Q: A lysine on one loop of this bacterial lipoprotein is ringed by side chains from a 94-residue minibinder. What holds it there?
The target: MKLPAAGLAVTLACASAPTRDPGNCATPADRAEVLQIQVGWNRTDVPGRPPVADASRPSRDVRQAESLAKDLLAQCRNGASMESLQDRYSEVPAGSVVVGRQAKVPFKTVALCLRENECALVRSSLAFHVVKRIG
The starting binder: MEEKRLKAIFRAKDGKEAILRFAENATDPKSIKATSSDSKRMKEAGKAVLEIGKAILEKKLKEGLSDEEWIDYLNADLFKYAKEKGLSFEMEEE

The two are predicted to dock like this:
Amino acid sequence: MKLPAAGLAVTLACASAPTRDPGNCATPADRAEVLQIQVGWNRTDVPGRPPVADASRPSRDVRQAESLAKDLLAQCRNGASMESLQDRYSEVPAGSVVVGRQAKVPFKTVALCLRENECALVRSSLAFHVVKRIG
Amino acid sequence: MEEKRLKAIFRAKDGKEAILRFAENATDPKSIKATSSDSKRMKEAGKAVLEIGKAILEKKLKEGLSDEEWIDYLNADLFKYAKEKGLSFEMEEE
């Protein structure tokens, strides 16, 4: 006597399809905790804008900042320690950011749509942000 | 052309807080206000973040930064301050 097909595929009628497009997620979270790496560029490559006297600004231009941020995104997705990457590369101190629905940060929409441990890249007016959701 | 108002909230683990309030389209550093819980730590935080807010608004005015640009600068500097002081930080629309 053969056993019936065990685990007949119960149609979860809407099998959840993971999405890699946080700007398009159907159910944003109410709150997310993220680690972020801020990678900026010098302002001297913006024509017509007065120079900003800030010794902490990196010497890289916007294309170099994008290239670095994409490399850091790849490292994040390959499981590199975000804490170590923050310490080495981030222009803001290490630590997490809690993002709620009313938050005013450039990565809000992405943060609320990331799944736990997912990484993404967001550009703001001053930097690229590599963001990993941790809670 | 009226204003979107923002607040920056700094909290200690004990729930005490300092709050900086300002308009996204601010043009007068004196319009930036801070309040704080009645503790030495939070009164100091309130004074410090008020000074940061005024300094970045002055930068906006001197350099002709847009509303978006000065808020991004302010967000970065306030986050830096909060992490240095062991405070949580959120910036929100009012």
């Amino acid at each position: 006597m053969k056993l019936p097909a065990a685990g007949l595929a119960v149609t979860l009628a809407c099998a959840s399809a993971p999405t890699r497009d946080p700007g398009n997620c159907a159910t944003p979270a109410d709150r997310a905790e993220v680690l972020q790496i801020q990678v900026g560029w010098n302002r001297t490559d913006v024509p017509g804008r007065p120079p900003v006297a800030d010794a902490s600004r990196p010497s890289r231009d916007v294309r170099q900042a994008e290239s670095l941020a994409k490399d850091l995104l790849a490292q994040c997705r390959n499981g590199a320690s975000m804490e170590s990457l923050q310490d080495r590369y981030s222009e803001v101190p290490a630590g997490s950011v809690v993002v709620g629905r009313q938050a005013k940060v450039p990565f809000k929409t992405v943060a609320l749509c990331l799944r736990e441990n997912e990484c993404a890249l967001v550009r703001s007016s001053l930097a690229f942000h590599v963001v990993k959701r941790i809670g | 052309m009226e204003e979107k108002r923002l607040k920056a909230i700094f909290r200690a683990k004990d729930g005490k807080e300092a709050i900086l309030r300002f308009a996204e389209n601010a043009t007068d550093p004196k319009s930036i206000k801070a309040t704080s819980s009645d503790s030495k730590r939070m009164k100091e935080a309130g004074k410090a973040v008020l000074e940061i807010g005024k300094a970045i608004l002055e930068k906006k005015l001197k350099e002709g930064l847009s509303d978006e640009e000065w808020i991004d600068y302010l967000n970065a500097d306030l986050f830096k301050y909060a992490k240095e002081k062991g405070l949580s930080f959120e910036m929100e629309e009012e």

A: That is target K104. Binder L6, I71 and M91 pack against it, E24 pairs with its charge, and N75 and M91 hydrogen-bond to its backbone. Nothing here comes from experiment: structures and binding effects alike are computed predictions.

Q: Each round swaps residues in the best binder so far, the incumbent. What does D72->S + E92->G do? D72, on the second helix, hydrogen-bonds to target S125 and leans on L126; strand residue E92 lies against target Q102.

A: The design scores below the start and has no reliable placement. Serine may be too short to replace aspartate, or glycine may loosen the strand.

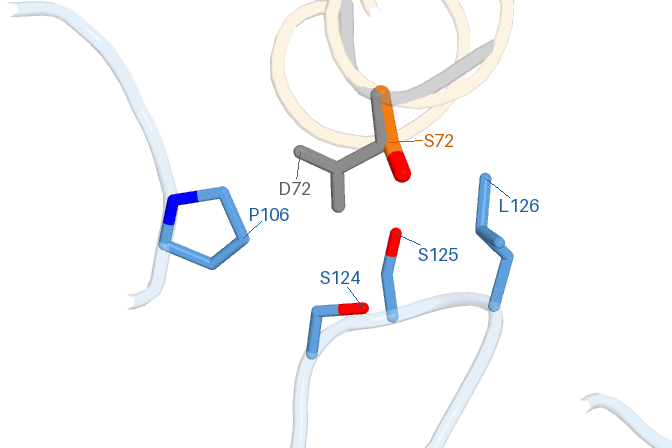
D72->S on the earlier pose, near target S125 and L126, with the old side chain gray, the new one orange and target residues blue. Dashes in these pictures mark polar contacts in a single prediction; a bond that most other predictions lack is treated as absent in the text.

Q: And K59->L + A76->R? K59, on the first helix, has no lasting contact, while A76 grazes target Q38 and V92.

A: The modelled interaction gets much stronger, making this the incumbent. The binder shifts: L59 meets target V46, and R76 hydrogen-bonds to the T44 backbone and packs against V92 and L126, despite the like charge of R49 nearby. Binder D77 also pairs with target R49. The added reach probably helps, though neither swap is isolated.

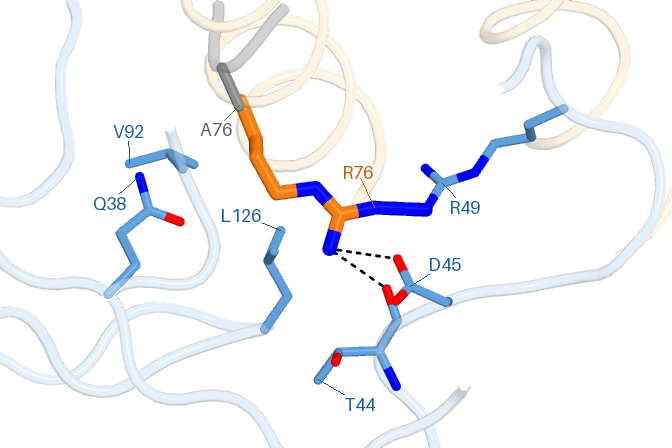
A76->R among target Q38, T44, R49, V92 and L126.

Q: What about I56->S + K83->L? I56 rests against target R49; K83 lies along target P93 and G95 and bonds to the S96 backbone.

A: This is predicted to bind far worse, without a dependable pose. Serine removes nonpolar bulk that may support both the first helix and R49, but leucine's share is unknown.

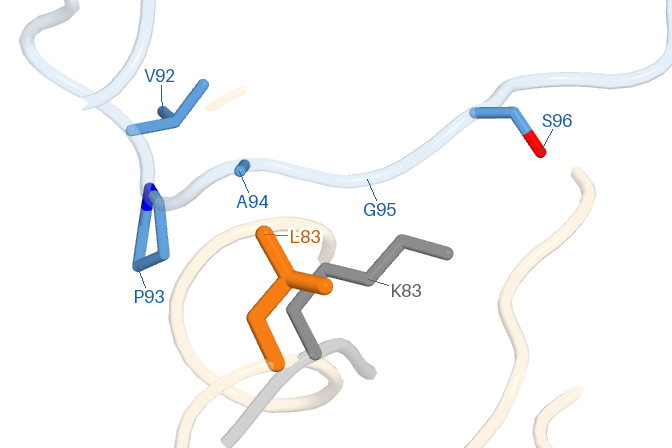
K83->L beside target P93, G95 and S96.

Q: Take E24->D + Y73->G + K80->V. E24 pairs with target K104, Y73 touches the R43 backbone and L126, and K80 covers V52, V92 and P93.

A: The modelled interface deteriorates sharply. D24 loses K104, G73 hardly reaches L126, V80 keeps only V92 and P93, and binder D77 parts from R49. All three side chains shrink, so lost reach is a plausible cause.

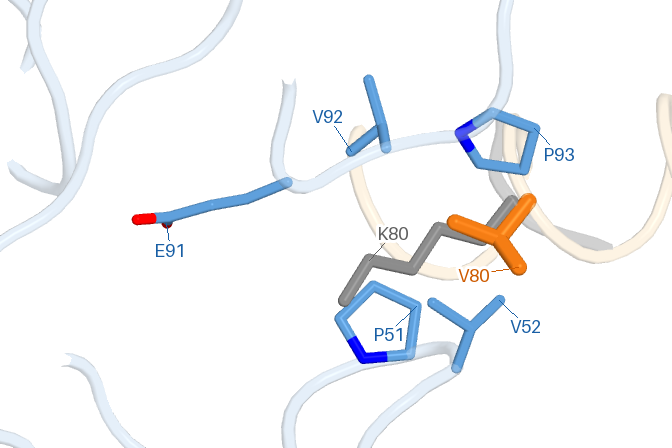
K80->V near target V52, V92 and P93.

Q: How about R76->E + E92->R? R76 contacts target T44, V92 and L126, close to R49, and E92 rests on Q102.

A: It scores far below the incumbent. Yet E76 forms a salt bridge with target R49 and a hydrogen bond to Q38, and R92 bonds to Q102. Losing T44 and V92 may outweigh these attractive pairings.

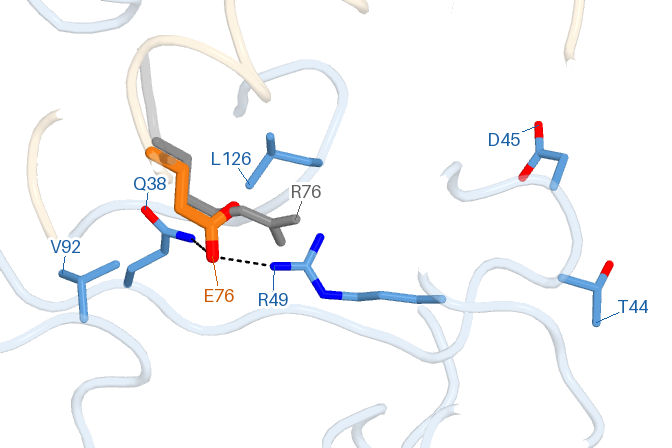
R76->E among target Q38, T44, R49, V92 and L126.

Q: What of F79->E + K80->A? F79 sits on target V92 and V97, and K80 spans V52, V92 and P93.

A: Predicted binding is much worse, and no trustworthy pose emerges. Putting a charge against valines while trimming its neighbor probably spoils a nonpolar patch.

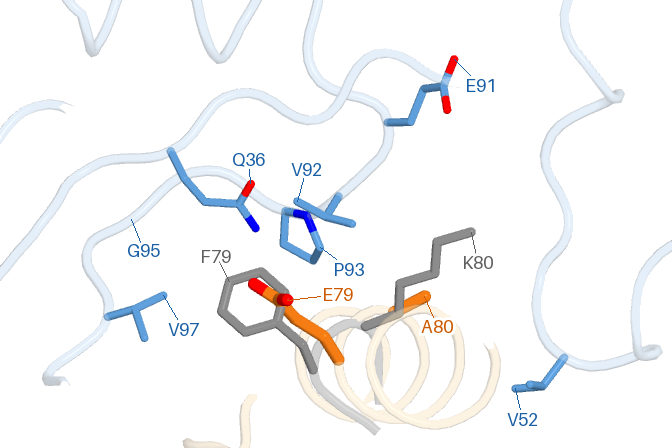
F79->E + K80->A facing target V52, V92, P93 and V97.

Q: And R76->Y + K83->E? R76 reaches target T44, V92 and L126, while K83 runs along P93 to S96.

A: The modelled interaction gets far weaker, leaving the placement uncertain. A rigid ring may fit poorly where arginine bends, and the pair also makes the helix less positive.

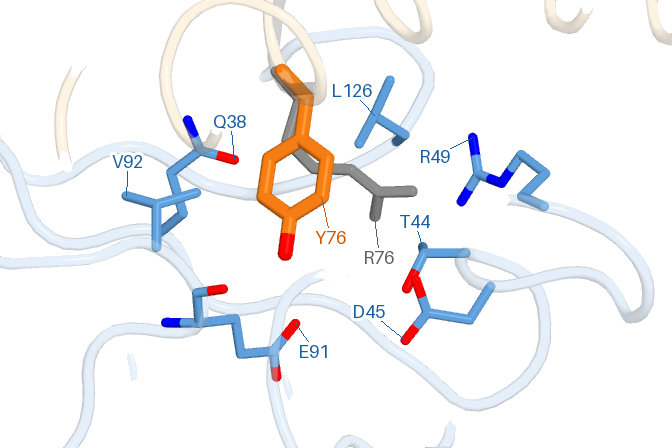
R76->Y on the earlier pose, near target T44, R49, V92 and L126.

Q: What happens with K83->V + E90->P? K83 touches target P93, G95 and S96; strand residue E90 just brushes target V98.

A: The modelled interface improves, and both swaps enter the incumbent. V83 keeps only P93, and P90 still brushes V98. In a shifted pose, F79 gains target G95, and R76 leaves R49 and L126 to pair with D54, while D77 loses R49. Compact valine may let the helix settle; the lysine's hydrogen bond appears dispensable.

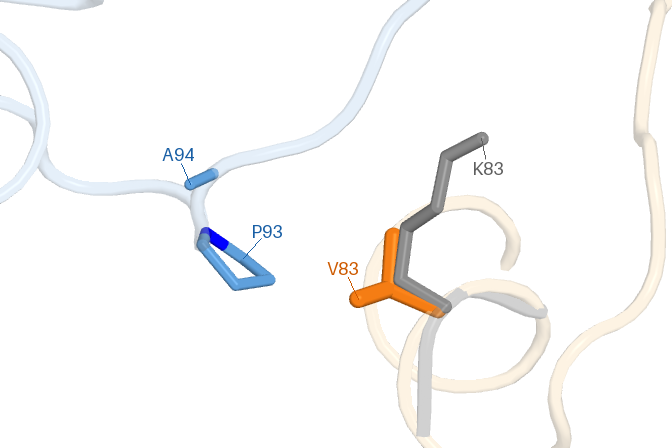
K83->V by target P93 and A94, with the old binder laid onto the new pose.

Q: Then L78->F + P90->E + E94->V? L78 and E94 have no regular target contact, and P90 skims target V98.

A: This scores above the incumbent and replaces it, restoring glutamate at 90. The swapped residues gain no contacts, but binder E93 now packs and forms a salt bridge with target K104. The benefit looks indirect, and its source is unclear.

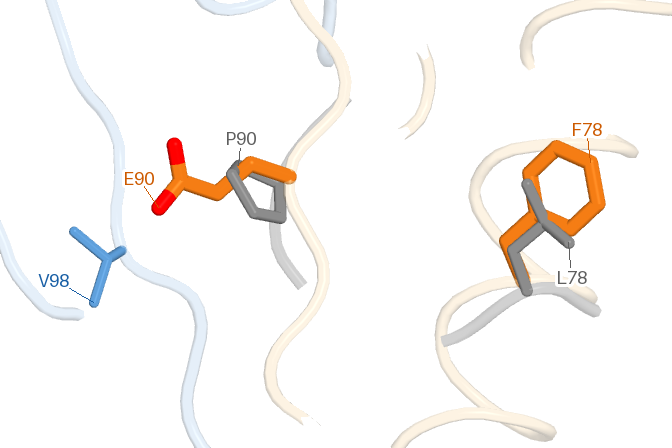
P90->E + L78->F, shown with target V98.

Q: What about R76->Y + F79->M + E93->H? R76 now only grazes target Q38, V92 and L126. F79 covers V92, G95 and V97, and E93 holds K104 and the Q102 backbone.

A: A large drop in predicted binding follows, with no credible pose. Losing the flat ring at 79 or the negative charge at 93 could each matter, as could the tyrosine.

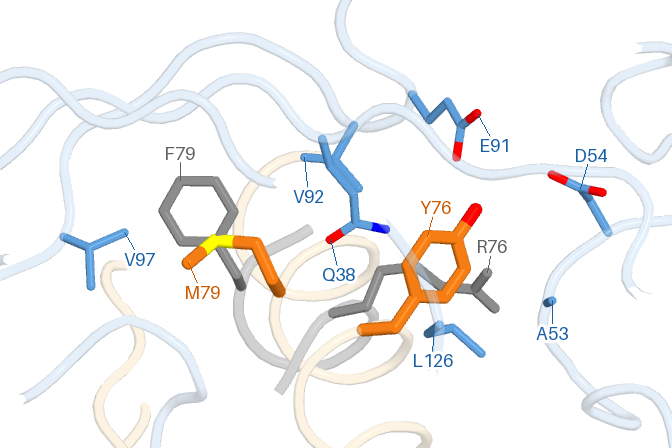
R76->Y + F79->M near target Q38, V92, V97 and L126.

Q: And L6->M + R76->M? L6, on the first strand, packs against target K104, and R76 skims Q38, V92 and L126.

A: The modelled interaction gets weaker. M6 keeps K104 and M76 packs on target Q38, but E92 loses its packing on Q102 and E93 its side-chain hold on K104. Either swap may nudge that strand out of position.

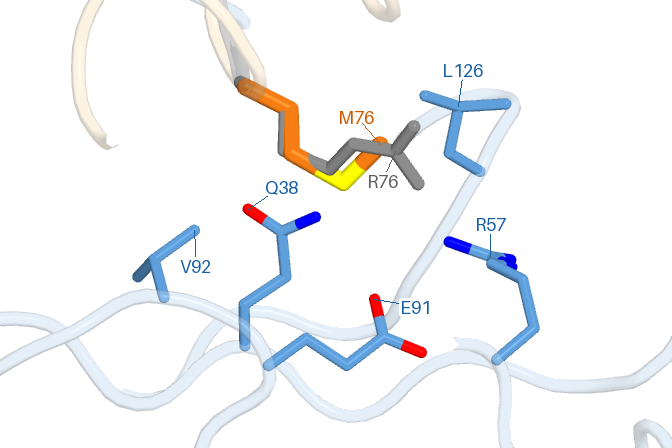
R76->M among target Q38, R57, V92 and L126.

Q: How does E2->L + R76->H fare? E2 makes no steady contact, and R76 lightly touches target Q38, V92 and L126.

A: It falls far below the incumbent's score. L2 stays clear and H76 meets target L126, while the K80 contact with V92, the E92 contact with Q102 and the E93 salt bridge disappear. Arginine may help position the binder, though its own light contacts do not explain the loss.

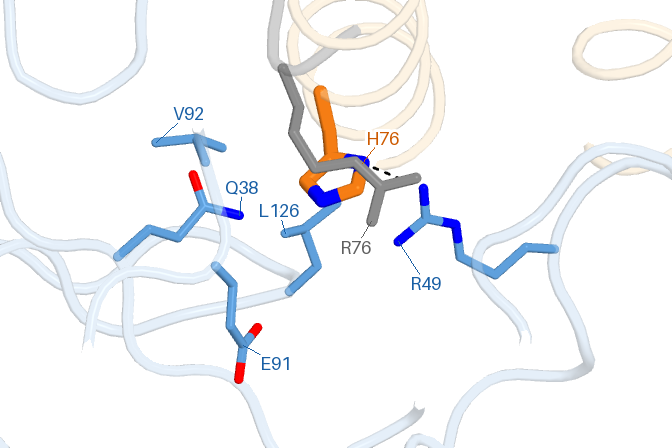
R76->H near target Q38, R49, V92 and L126.

Q: What about E17->K + A48->D + E92->L? Only E92 has a steady target contact, with Q102.

A: Predicted binding is essentially unchanged, so the incumbent stays. K17 and D48 remain off the interface, and L92 packs on target Q102. That contact seems not to need a charge.

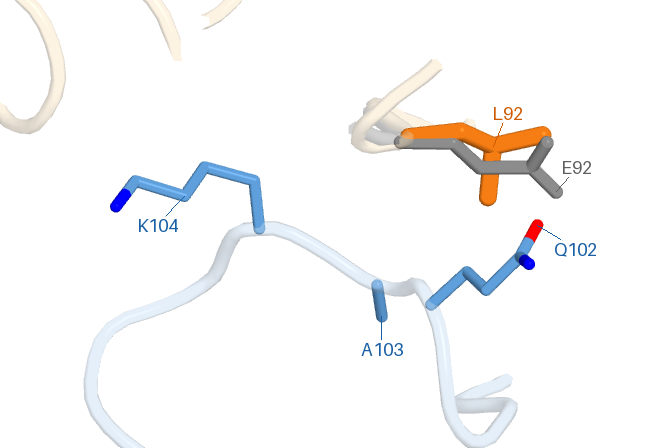
E92->L beside target Q102, A103 and K104.

Q: And E24->R + E69->R? E24 pairs with target K104; E69, on the second helix, pairs with target R43 and R49 and touches S125.

A: The modelled interface deteriorates badly, and the pose becomes unreliable. Both swaps put a positive charge against positive target residues, so repulsion is the likely reason.

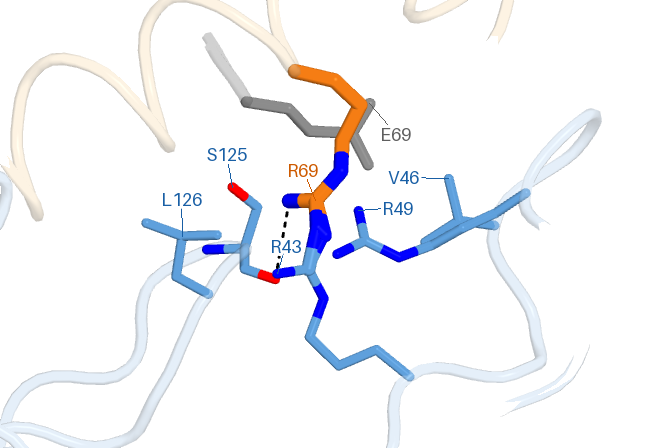
E69->R near target R43, R49 and S125.

Q: What does E24->D + K80->M do? E24 reaches target K104, and K80 lies on V92 and P93.

A: The design is predicted to bind much worse. M80 keeps that packing, but D24 again misses K104, and E69 loses target R49. Aspartate has the same charge as glutamate but is one carbon shorter, which may be decisive, although methionine could contribute.

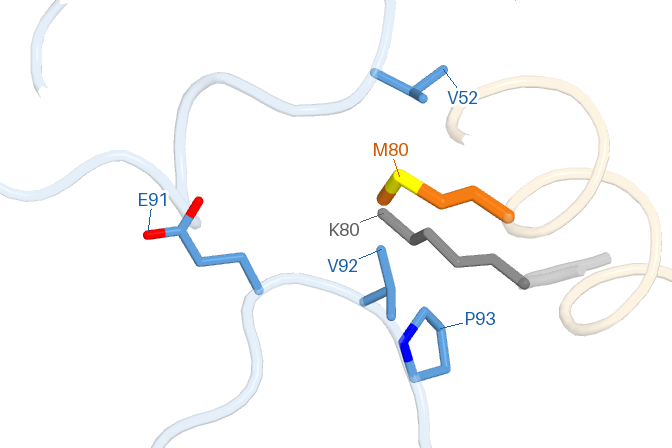
K80->M near target V52, V92 and P93.

Q: And E63->R + D72->P? The E63 backbone bonds to target R49, while D72 bonds to S125 and touches L126.

A: The modelled interaction weakens greatly, with no convincing placement. Proline cannot make aspartate's side-chain bonds and may bend the helix, and arginine brings a like charge toward R49.

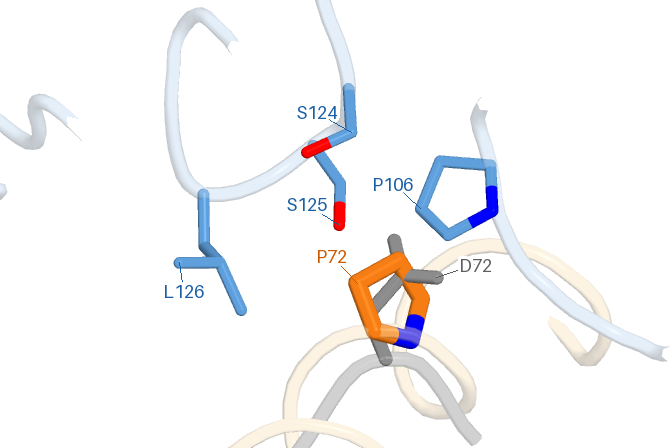
D72->P near target S124, S125 and L126.

Q: Which design comes out best overall?

A: The one from round nine, carrying K59->L + A76->R + L78->F + K83->V + E94->V. It scores far above the start, and its interface is predicted with confidence.
Its sequence: MEEKRLKAIFRAKDGKEAILRFAENATDPKSIKATSSDSKRMKEAGKAVLEIGKAILELKLKEGLSDEEWIDYLNRDFFKYAVEKGLSFEMEEV

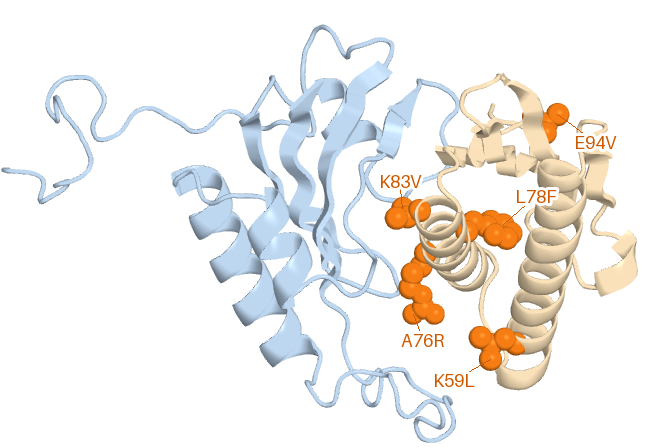
The final complex, with the target pale blue, the binder pale orange and side chains that differ from the start as orange spheres.

Q: So what does this target want from a binder?

A: The predictions favor acids facing its positive residues: binder E24 and E93 at target K104, and E69 at R43 and R49. Around K104 they keep nonpolar packing from L6, I71 and M91, with N75, M91 and E93 bonding to the backbone of the Q102 to K104 loop. Binder D72 and Y73 supply hydrogen bonds and packing near target S125 and L126. The target patch from V92 to V97 suits aromatic F79, long K80 and compact V83. Arginine is favored at binder 76 despite its light final contacts, while 92 tolerates leucine.

Every round changes several residues, so individual blame is inferred. Still, the predictions argue against shortening E24, reversing the acids' charges, putting an acid at 79, or replacing D72 with serine or proline.